# Substitutions in a nanobody against an LprI-like protein

The target is a lysozyme inhibitor LprI-like N-terminal domain-containing protein from Burkholderiaceae.

Target sequence: MQTHTFATSFDCSQASHADEAAICHDPGLAAMDRRLAQLYVAALQTVSDPESLRQSESDWFATRHQCGQNLDCLRRAYGERIGQFVGSLGSKPLLPGDGK

Starting nanobody, numbered sequentially along the chain: QVQLQESGGGSVQAGGSLTLSCAASGYTYSIATMGWFRQAPGKENEGVAAIFIALDKTTYADSVKGRFTISRDNAKDTVYLRMNSLKPEDTAIYYCASQTMRRSSPEPYYYWGQGTQVTVSS

Here is the predicted structure of the unmutated complex.
Amino acid sequence: MQTHTFATSFDCSQASHADEAAICHDPGLAAMDRRLAQLYVAALQTVSDPESLRQSESDWFATRHQCGQNLDCLRRAYGERIGQFVGSLGSKPLLPGDGK
Amino acid sequence: QVQLQESGGGSVQAGGSLTLSCAASGYTYSIATMGWFRQAPGKENEGVAAIFIALDKTTYADSVKGRFTISRDNAKDTVYLRMNSLKPEDTAIYYCASQTMRRSSPEPYYYWGQGTQVTVSS
């Protein structure tokens, strides 16, 4: 019985899927999850078509979900996505107005 | 859930300085950006400065460049806005804000502080 969880971008006490549970119990995956979430938010503020990026992120979640609890699949999914964002980011956007 | 608490507001004469603080608490691991917005009487809410945490990069509105500096204390989940060379036009309620990720969702969420008043008299 695994009882130790690591900090992720989402609250692990609410994790309900096999991929989320695996991420919560693996320190490397948890760290990659936090970094990916931060890069994604930065990318949303820099791209010319944020709706396309939102759809792409939804598609990526579906891909991660297909990994289930397979750690190597999850590590590859996070590593590839982080690489995509790191390769594309370079601007310094302002925060949106009131965010509504 | 994230809570943001601002402090450091007040009144100052033109040319003066103030430093605002914003302490984050709750599930702070979800925070992707922290920053400051302001709203002056009769005007729309305006972004002032922000930190993009994963990039460790800052950005500023043109109206405050060279006068304001945003910084972050990683150990305390706190951001600061150092405001120098204040002008009456800087008078506003200043709000701390953060963008956070939702669980397995492409839709980030904004959390807002309650605001702190900055008044700059001529």
């Amino acid at each position: 019985m695994q009882t130790h969880t690591f900090a992720t971008s989402f609250d692990c006490s609410q994790a309900s899927h096999a991929d989320e549970a695996a991420i919560c119990h693996d320190p490397g995956l948890a760290a990659m999850d936090r970094r990916l979430a931060q890069l994604y938010v930065a990318a949303l503020q820099t791209v010319s078509d944020p709706e396309s990026l939102r759809q792409s992120e939804s598609d990526w979640f579906a891909t991660r979900h297909q990994c289930g609890q397979n750690l190597d699949c999850l590590r590859r999914a996070y590593g590839e996505r982080i690489g995509q964002f790191v390769g594309s980011l370079g601007s310094k956007p302002l925060l949106p107005g009131d965010g509504k | 859930q994230v809570q943001l608490q601002e402090s450091g507001g007040g009144s100052v004469q033109a040319g003066g300085s103030l430093t605002l603080s914003c302490a984050a608490s709750g599930y702070t691991y979800s925070i992707a950006t922290m920053g400051w917005f302001r709203q002056a009487p009769g005007k729309e809410n305006e972004g002032v400065a922000a930190i993009f945490i994963a990039l460790d990069k800052t950005t500023y509105a043109d109206s405050v460049k060279g006068r304001f500096t945003i910084s972050r204390d990683n150990a305390k989940d706190t951001v600061y806005l150092r405001m120098n060379s204040l002008k009456p036009e800087d008078t506003a309620i200043y709000y701390c804000a953060s963008q956070t990720m939702r669980r397995s969702s492409p839709e980030p969420y904004y959390y807002w502080g309650q605001g702190t008043q900055v008044t700059v008299s001529s």

All structures and outcomes here are computed rather than measured, so real binding may differ.

## 1. What do Y27V, K57R, R103P and P106A do?

They are expected to hurt relative to the starting design, our first reference, and the mutant cannot be placed reliably. Binder Tyr27 in CDR1 hydrogen-bonds to the backbone of target Thr8 and Phe10, and Arg103 in CDR3 to that of target Gln14. Valine and proline side chains cannot make such bonds.

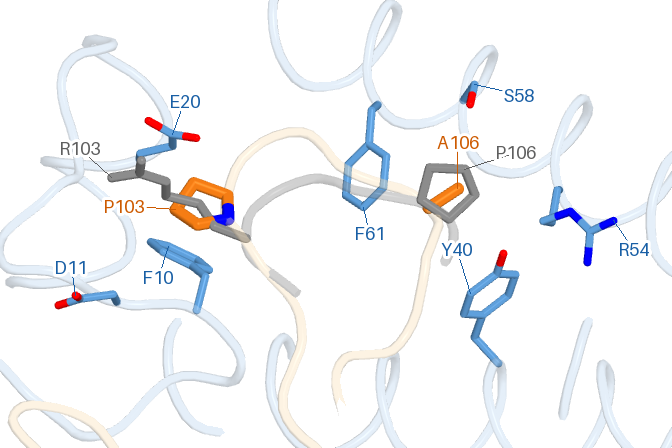
P106A and R103P near target Phe10, Glu20, Tyr40 and Arg54, with old side chains gray, new ones orange and target residues blue. Here and below, any dashes link polar atoms that lie close in one sampled model; only those that persist from model to model count as bonds in the text.

## 2. How does a mutant with Y29D, L55F, Q99E and R103S fare?

It is expected to hurt, and its position is uncertain. In the reference, binder Tyr29 rests against target Ala7 and Arg34, Leu55 meets target Ala42, and Gln99 hydrogen-bonds to target Gln45. Binder Arg103 also contacts the target, so any of the substitutions could be responsible.

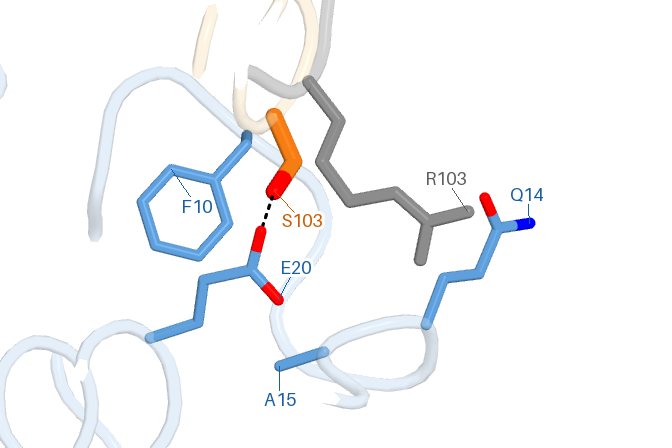
R103S beside target Phe10, Gln14, Ala15 and Glu20.

## 3. What happens with Y27L and Y29F in CDR1?

Expect this pair to hurt. Both remove a tyrosine hydroxyl, and leucine also gives up the ring that lies against target Phe10 and Asp11. Lost hydrogen bonding from binder Tyr27 is a possible cause, though no dependable structure confirms it.

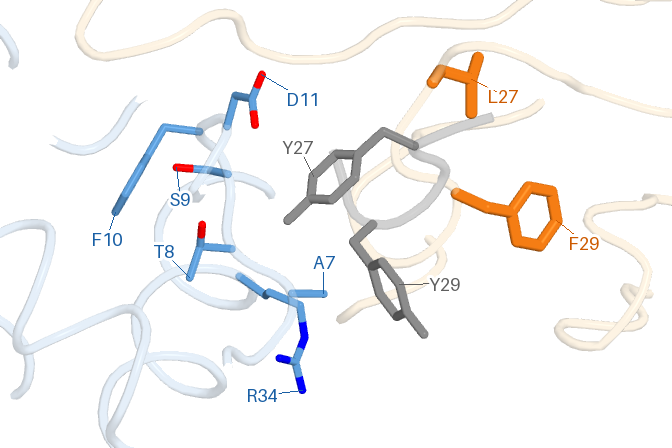
Y27L and Y29F near target Ala7 to Asp11 and Arg34.

## 4. What comes of pairing T28H with R103S?

The pair is expected to help, and the mutant becomes the reference. Binder Ser103 stays against target Phe10 and hydrogen-bonds to target Glu20, giving up arginine's contact with target Gln14. A short hydroxyl side chain may suit this acidic neighbor. Binder position 28 makes no lasting contact before or after, but neither substitution is tested alone.

The nanobody also shifts. Its Ala50 reaches target Pro96 and its Ile53 backbone bonds to target Gln38, while its Tyr27 loses the bonds to target Thr8 and Phe10.

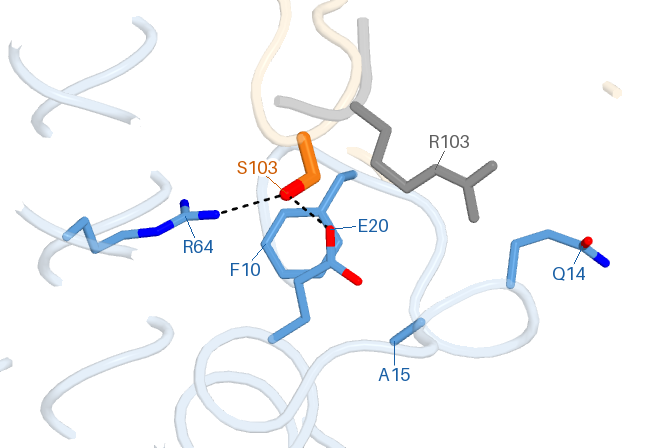
R103S with target Phe10, Gln14, Glu20 and Arg64.

## 5. What is the effect of I31P and T33V?

They are expected to hurt badly, leaving no trustworthy placement. Binder Ile31 and Thr33 only graze the surface around target Gln38, so lost contacts explain little. Proline restricts the backbone and might distort CDR1.

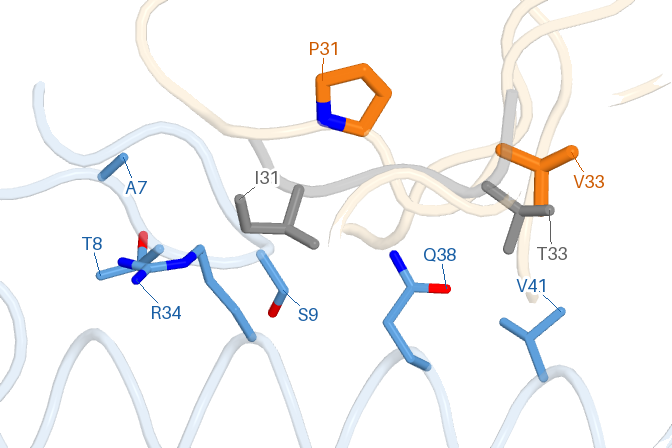
I31P and T33V near target Thr8, Ser9, Gln38 and Val41.

## 6. How do L55N and S105G affect the design?

Together they are expected to hurt. In CDR2, binder Leu55 sits against target Gln38 and Leu39. The nanobody shifts, and Asn55 instead hydrogen-bonds to the backbone of target Leu89 and Ser91. Binder Gly105 loses serine's faint contact with target Phe61, and framework Phe37 leaves target Gly97 to Gly99. The new bonds apparently do not repay these losses.

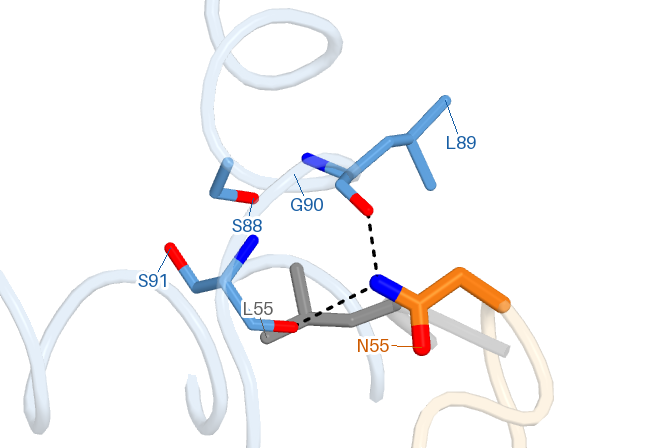
L55N beside target Ser88 to Ser91, with the old binder laid onto the new pose.

## 7. What about Y29N with P108H?

This mutant is expected to hurt considerably and has no clear docking position. Binder Tyr29 now only brushes the target, but Pro108 in CDR3 lies against target Val41 and Leu44. A larger, polar histidine may fit that hydrophobic patch poorly.

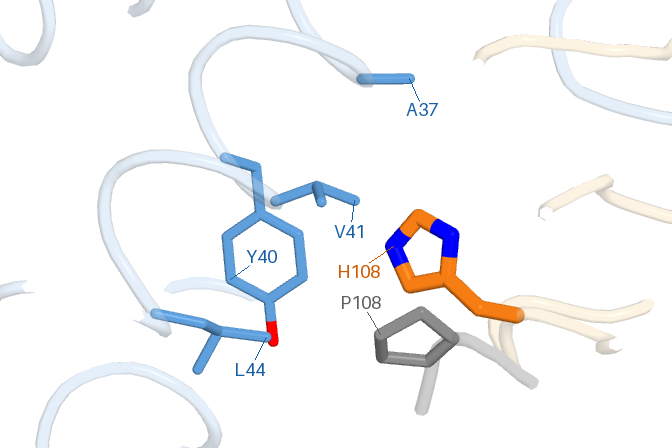
P108H, laid onto the earlier pose, near target Tyr40, Val41 and Leu44.

## 8. What follows from I31K and S104L?

The expectation is that they hurt a great deal, with the complex left uncertain. Binder Ser104 touches target Phe61 and hydrogen-bonds to target Arg64 and His65. Leucine has no hydroxyl and needs more room, while lysine adds a charge at the lightly engaged binder position 31.

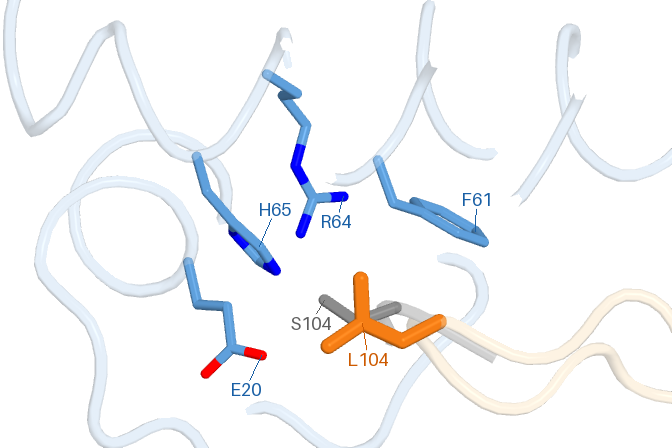
S104L, laid onto the earlier pose, among target Glu20, Phe61, Arg64 and His65.

## 9. Do Y29I and K57R change the picture?

They are expected to hurt. Binder Ile29 loses tyrosine's marginal contacts, and Arg57 only skims target Gly90 and Lys92, whereas Lys57 lay against target Leu94. Binder Phe37 and Tyr110 also lose contacts with the target's C-terminal tail. Looser packing there may be the cost, even though the charge is conserved.

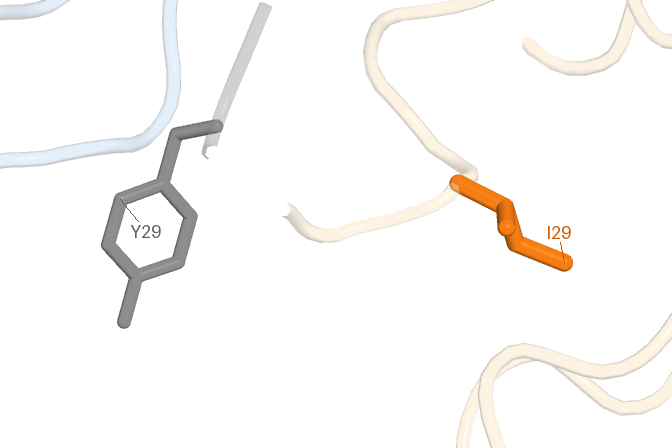
Y29I, with the old binder laid onto the new pose and no target residue close enough to draw.

## 10. What do Y29P and P106R bring?

Both together are expected to hurt severely, and no convincing complex forms. Binder Pro106 nestles against target Arg54 and Glu57, with its backbone bonded to target Tyr40. Arginine would put a positive charge near target Arg54, and swapping prolines in and out could reshape either binder loop.

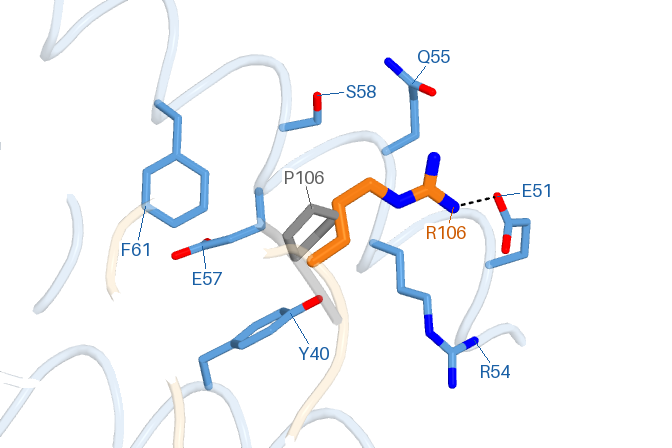
P106R near target Tyr40, Arg54, Glu57 and Phe61.

## 11. How does the set H28N, F52G, I53Y and S104N perform?

It is expected to hurt greatly, and the mutant cannot be positioned with confidence. Glycine deletes the ring with which binder Phe52 spans target Gln38, Ala42 and Leu94. Binder Ile53 and Ser104, both hydrogen-bonded to the target, change too, so the cause cannot be singled out.

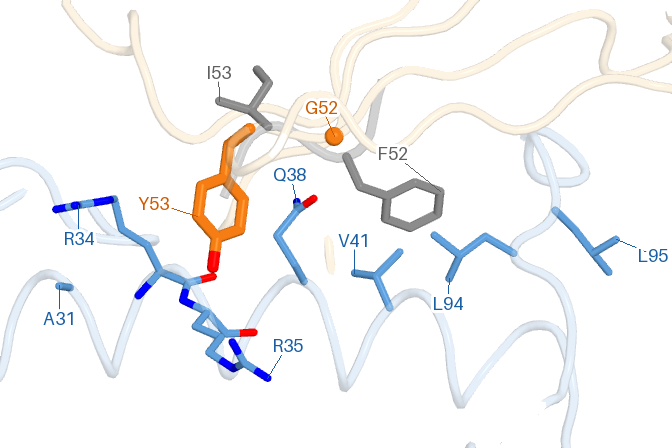
F52G and I53Y, laid onto the earlier pose, near target Arg34, Gln38 and Leu94.

## 12. What results from F52S, A54W, K57L and P106M?

These substitutions are expected to hurt heavily, and the nanobody docks differently. Binder Ala54 sat against target Arg34, Arg35 and Gln38, but Trp54 meets target Val47, Leu53, Arg81 and Phe85. Binder Ser52 and Leu57 move to target Val86, and Met106 to target Cys67. Tryptophan may be too bulky for the original site.

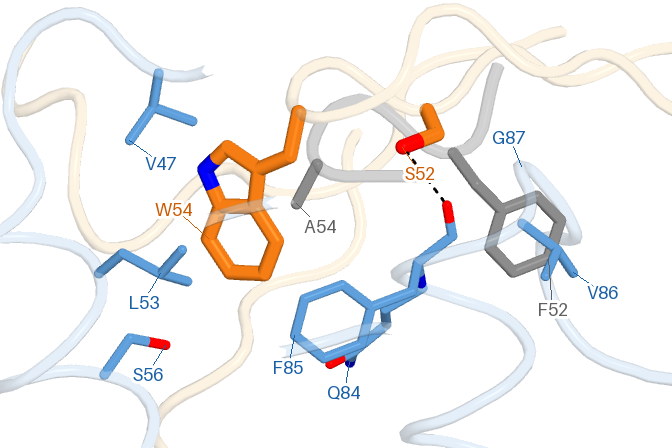
A54W and F52S near target Val47, Leu53, Phe85 and Val86, with the old binder laid onto the new pose.

## 13. How about F52Y with M101L?

Though conservative, they are expected to hurt sharply, with no reliable placement. Tyrosine adds a hydroxyl to binder Phe52 in largely nonpolar surroundings. Branched leucine may not reproduce the fit of flexible binder Met101 against target Ser9 and Tyr40.

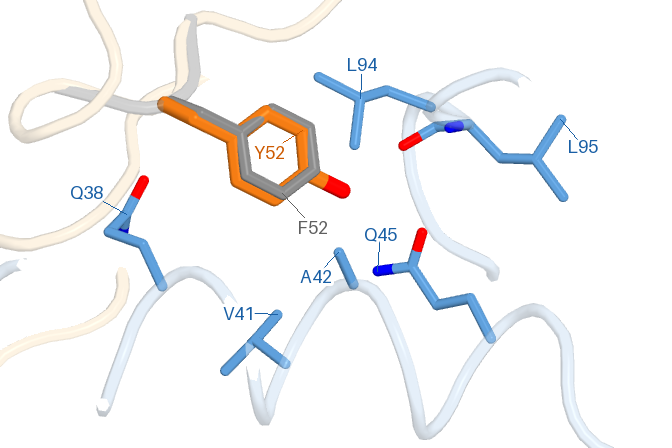
F52Y, laid onto the earlier pose, near target Gln38, Ala42 and Leu94.

## 14. Where do Y29D, A32L, P108T and Y109T lead?

The combination is expected to help and is carried forward as the reference. Binder Ala32 only grazed target Gln38, whereas Leu32 reaches target Ala37 and bonds to target Gln38 through its backbone. Leucine plausibly fills spare room against this helix, though its contribution is not isolated.

Binder Asp29 and Thr109 make no lasting contacts, and Thr108 meets target Val41 and Leu44 more lightly than proline did. Elsewhere, hydrogen bonds form from binder Tyr27 to target Asp11, from the binder Ala54 backbone to target Gln38, and from binder Ser104 to target Glu20.

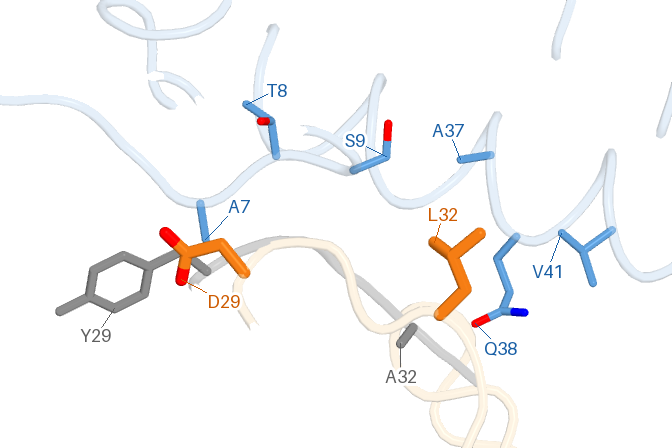
A32L and Y29D near target Ser9, Ala37, Gln38 and Val41.

## 15. What do Y27K and L55V do together?

They are expected to hurt substantially. Binder Lys27 forms a salt bridge with target Asp11, replacing tyrosine's hydrogen bond and ring contact. The shorter binder Val55 still touches target Gln38 but no longer reaches Leu39. An exposed charge pair may be worth less than the lost packing.

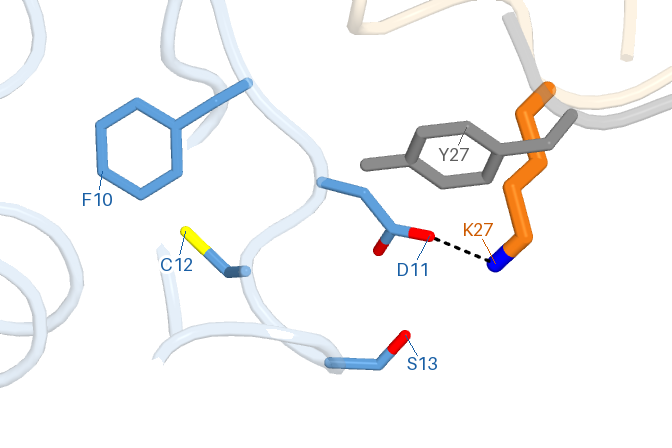
Y27K beside target Phe10, Asp11, Cys12 and Ser13.

## 16. What is the outlook for L55T and E107H?

Expect them to hurt badly, with no well-defined complex. Threonine is shorter and more polar than binder Leu55, so it may cover target Leu39 poorly. Histidine removes the negative charge of binder Glu107, which lies at the fringe of target Arg54.

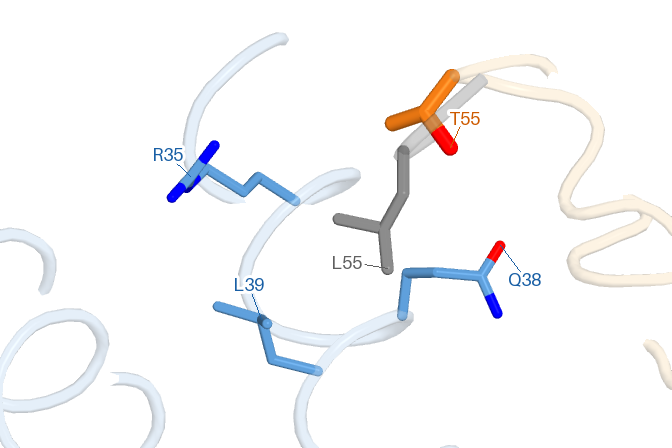
L55T, laid onto the earlier pose, beside target Arg35, Gln38 and Leu39.

## 17. How do L32I and F52Y turn out?

The pair is expected to hurt markedly. Binder Ile32 keeps its backbone bond to target Gln38 and adds contacts with target Ser9 and Val41. Binder Tyr52, however, loses phenylalanine's contacts with target Leu94 and Leu95, and binder Phe37 moves from target Gly97 to Gly99 onto Leu95 and Pro96. Both mutants containing F52Y fare poorly, hinting that the hydroxyl disturbs the tail's fit.

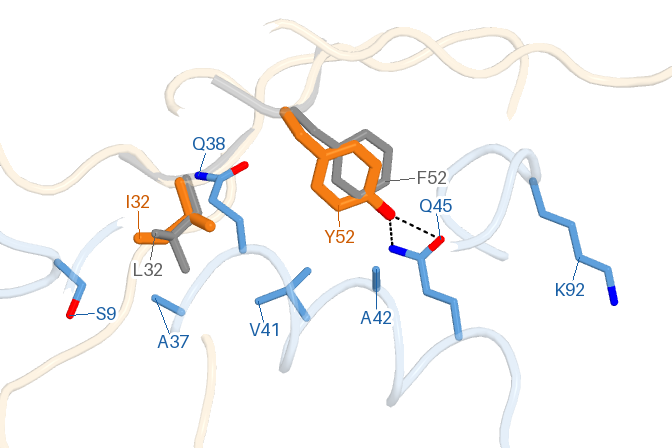
F52Y and L32I near target Ala37, Gln38, Val41 and Ala42.

## 18. What happens with R102K and Y110F in CDR3?

These are expected to hurt a lot, and the placement becomes unreliable. Binder Arg102 only skirts target Phe10, while Tyr110 lies against target Gly99 and Lys100. Lysine keeps the charge and phenylalanine the ring, so the contacts do not explain so large an effect.

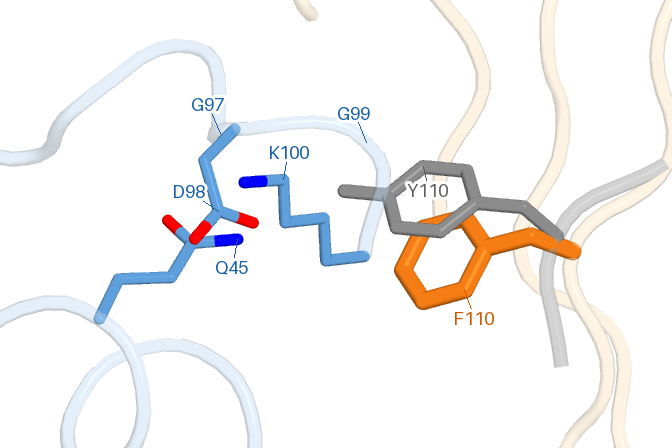
Y110F, laid onto the earlier pose, near target Gln45 and Gly97 to Lys100.

## 19. What comes of Y27F, S30Y, L32R and A54V?

The set is expected to hurt severely and yields no credible complex. Phenylalanine cannot keep binder Tyr27's side-chain hydrogen bond to target Asp11. The other substitutions add bulk where binder Ser30, Leu32 and Ala54 meet target Ser9, Ala37 and Gln38, respectively, so crowding is plausible.

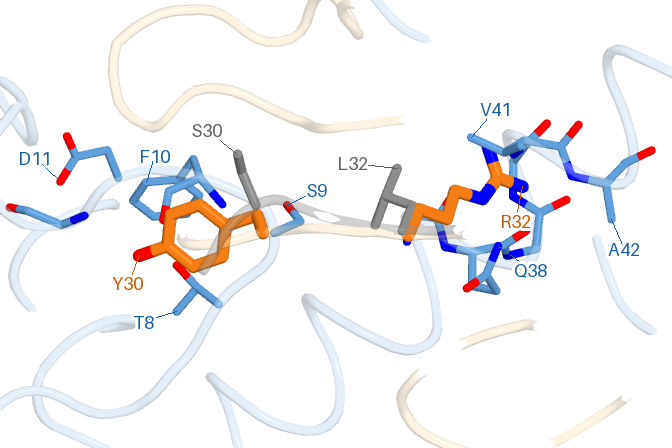
S30Y and L32R, laid onto the earlier pose, near target Ser9, Ala37 and Gln38.

## What does this target want from a binder?

The best design is mutant 14, carrying T28H, Y29D, A32L, R103S, P108T and Y109T. It is predicted to be far better than the start, with moderate confidence in its interface.

Final sequence: QVQLQESGGGSVQAGGSLTLSCAASGYHDSILTMGWFRQAPGKENEGVAAIFIALDKTTYADSVKGRFTISRDNAKDTVYLRMNSLKPEDTAIYYCASQTMRSSSPETTYYWGQGTQVTVSS

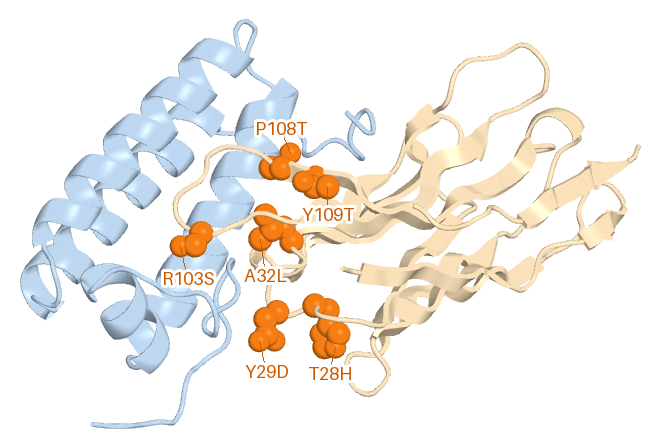
The final complex, with the target pale blue, the binder pale orange and side chains that differ from the start as orange spheres.

Because substitutions came in groups, preferences at single positions are inferences. Along the target helix from Arg34 to Ala42, the predictions favor nonpolar binder residues: Leu32, Phe52, a small Ala54, Leu55 and Met101. Target Gln38 is the hub, hydrogen-bonding to the binder backbone at positions 32, 53 and 54.

At target Glu20 and Arg64, they favor small hydroxyl side chains, supplied by binder Ser103 and Ser104. They also favor keeping binder Tyr27 at target Asp11 and binder Pro106 at target Tyr40 and Arg54. The target's tail, Leu94 to Lys100, is held by binder aromatics Phe37, Phe52, Tyr110 and Trp112, with help from Ala50, Lys57 and Thr59.

The predictions argue against replacing binder Phe52 even with tyrosine, enlarging Ala54 or Ser104, shortening Leu55, or trading close packing for an isolated salt bridge or hydrogen bond.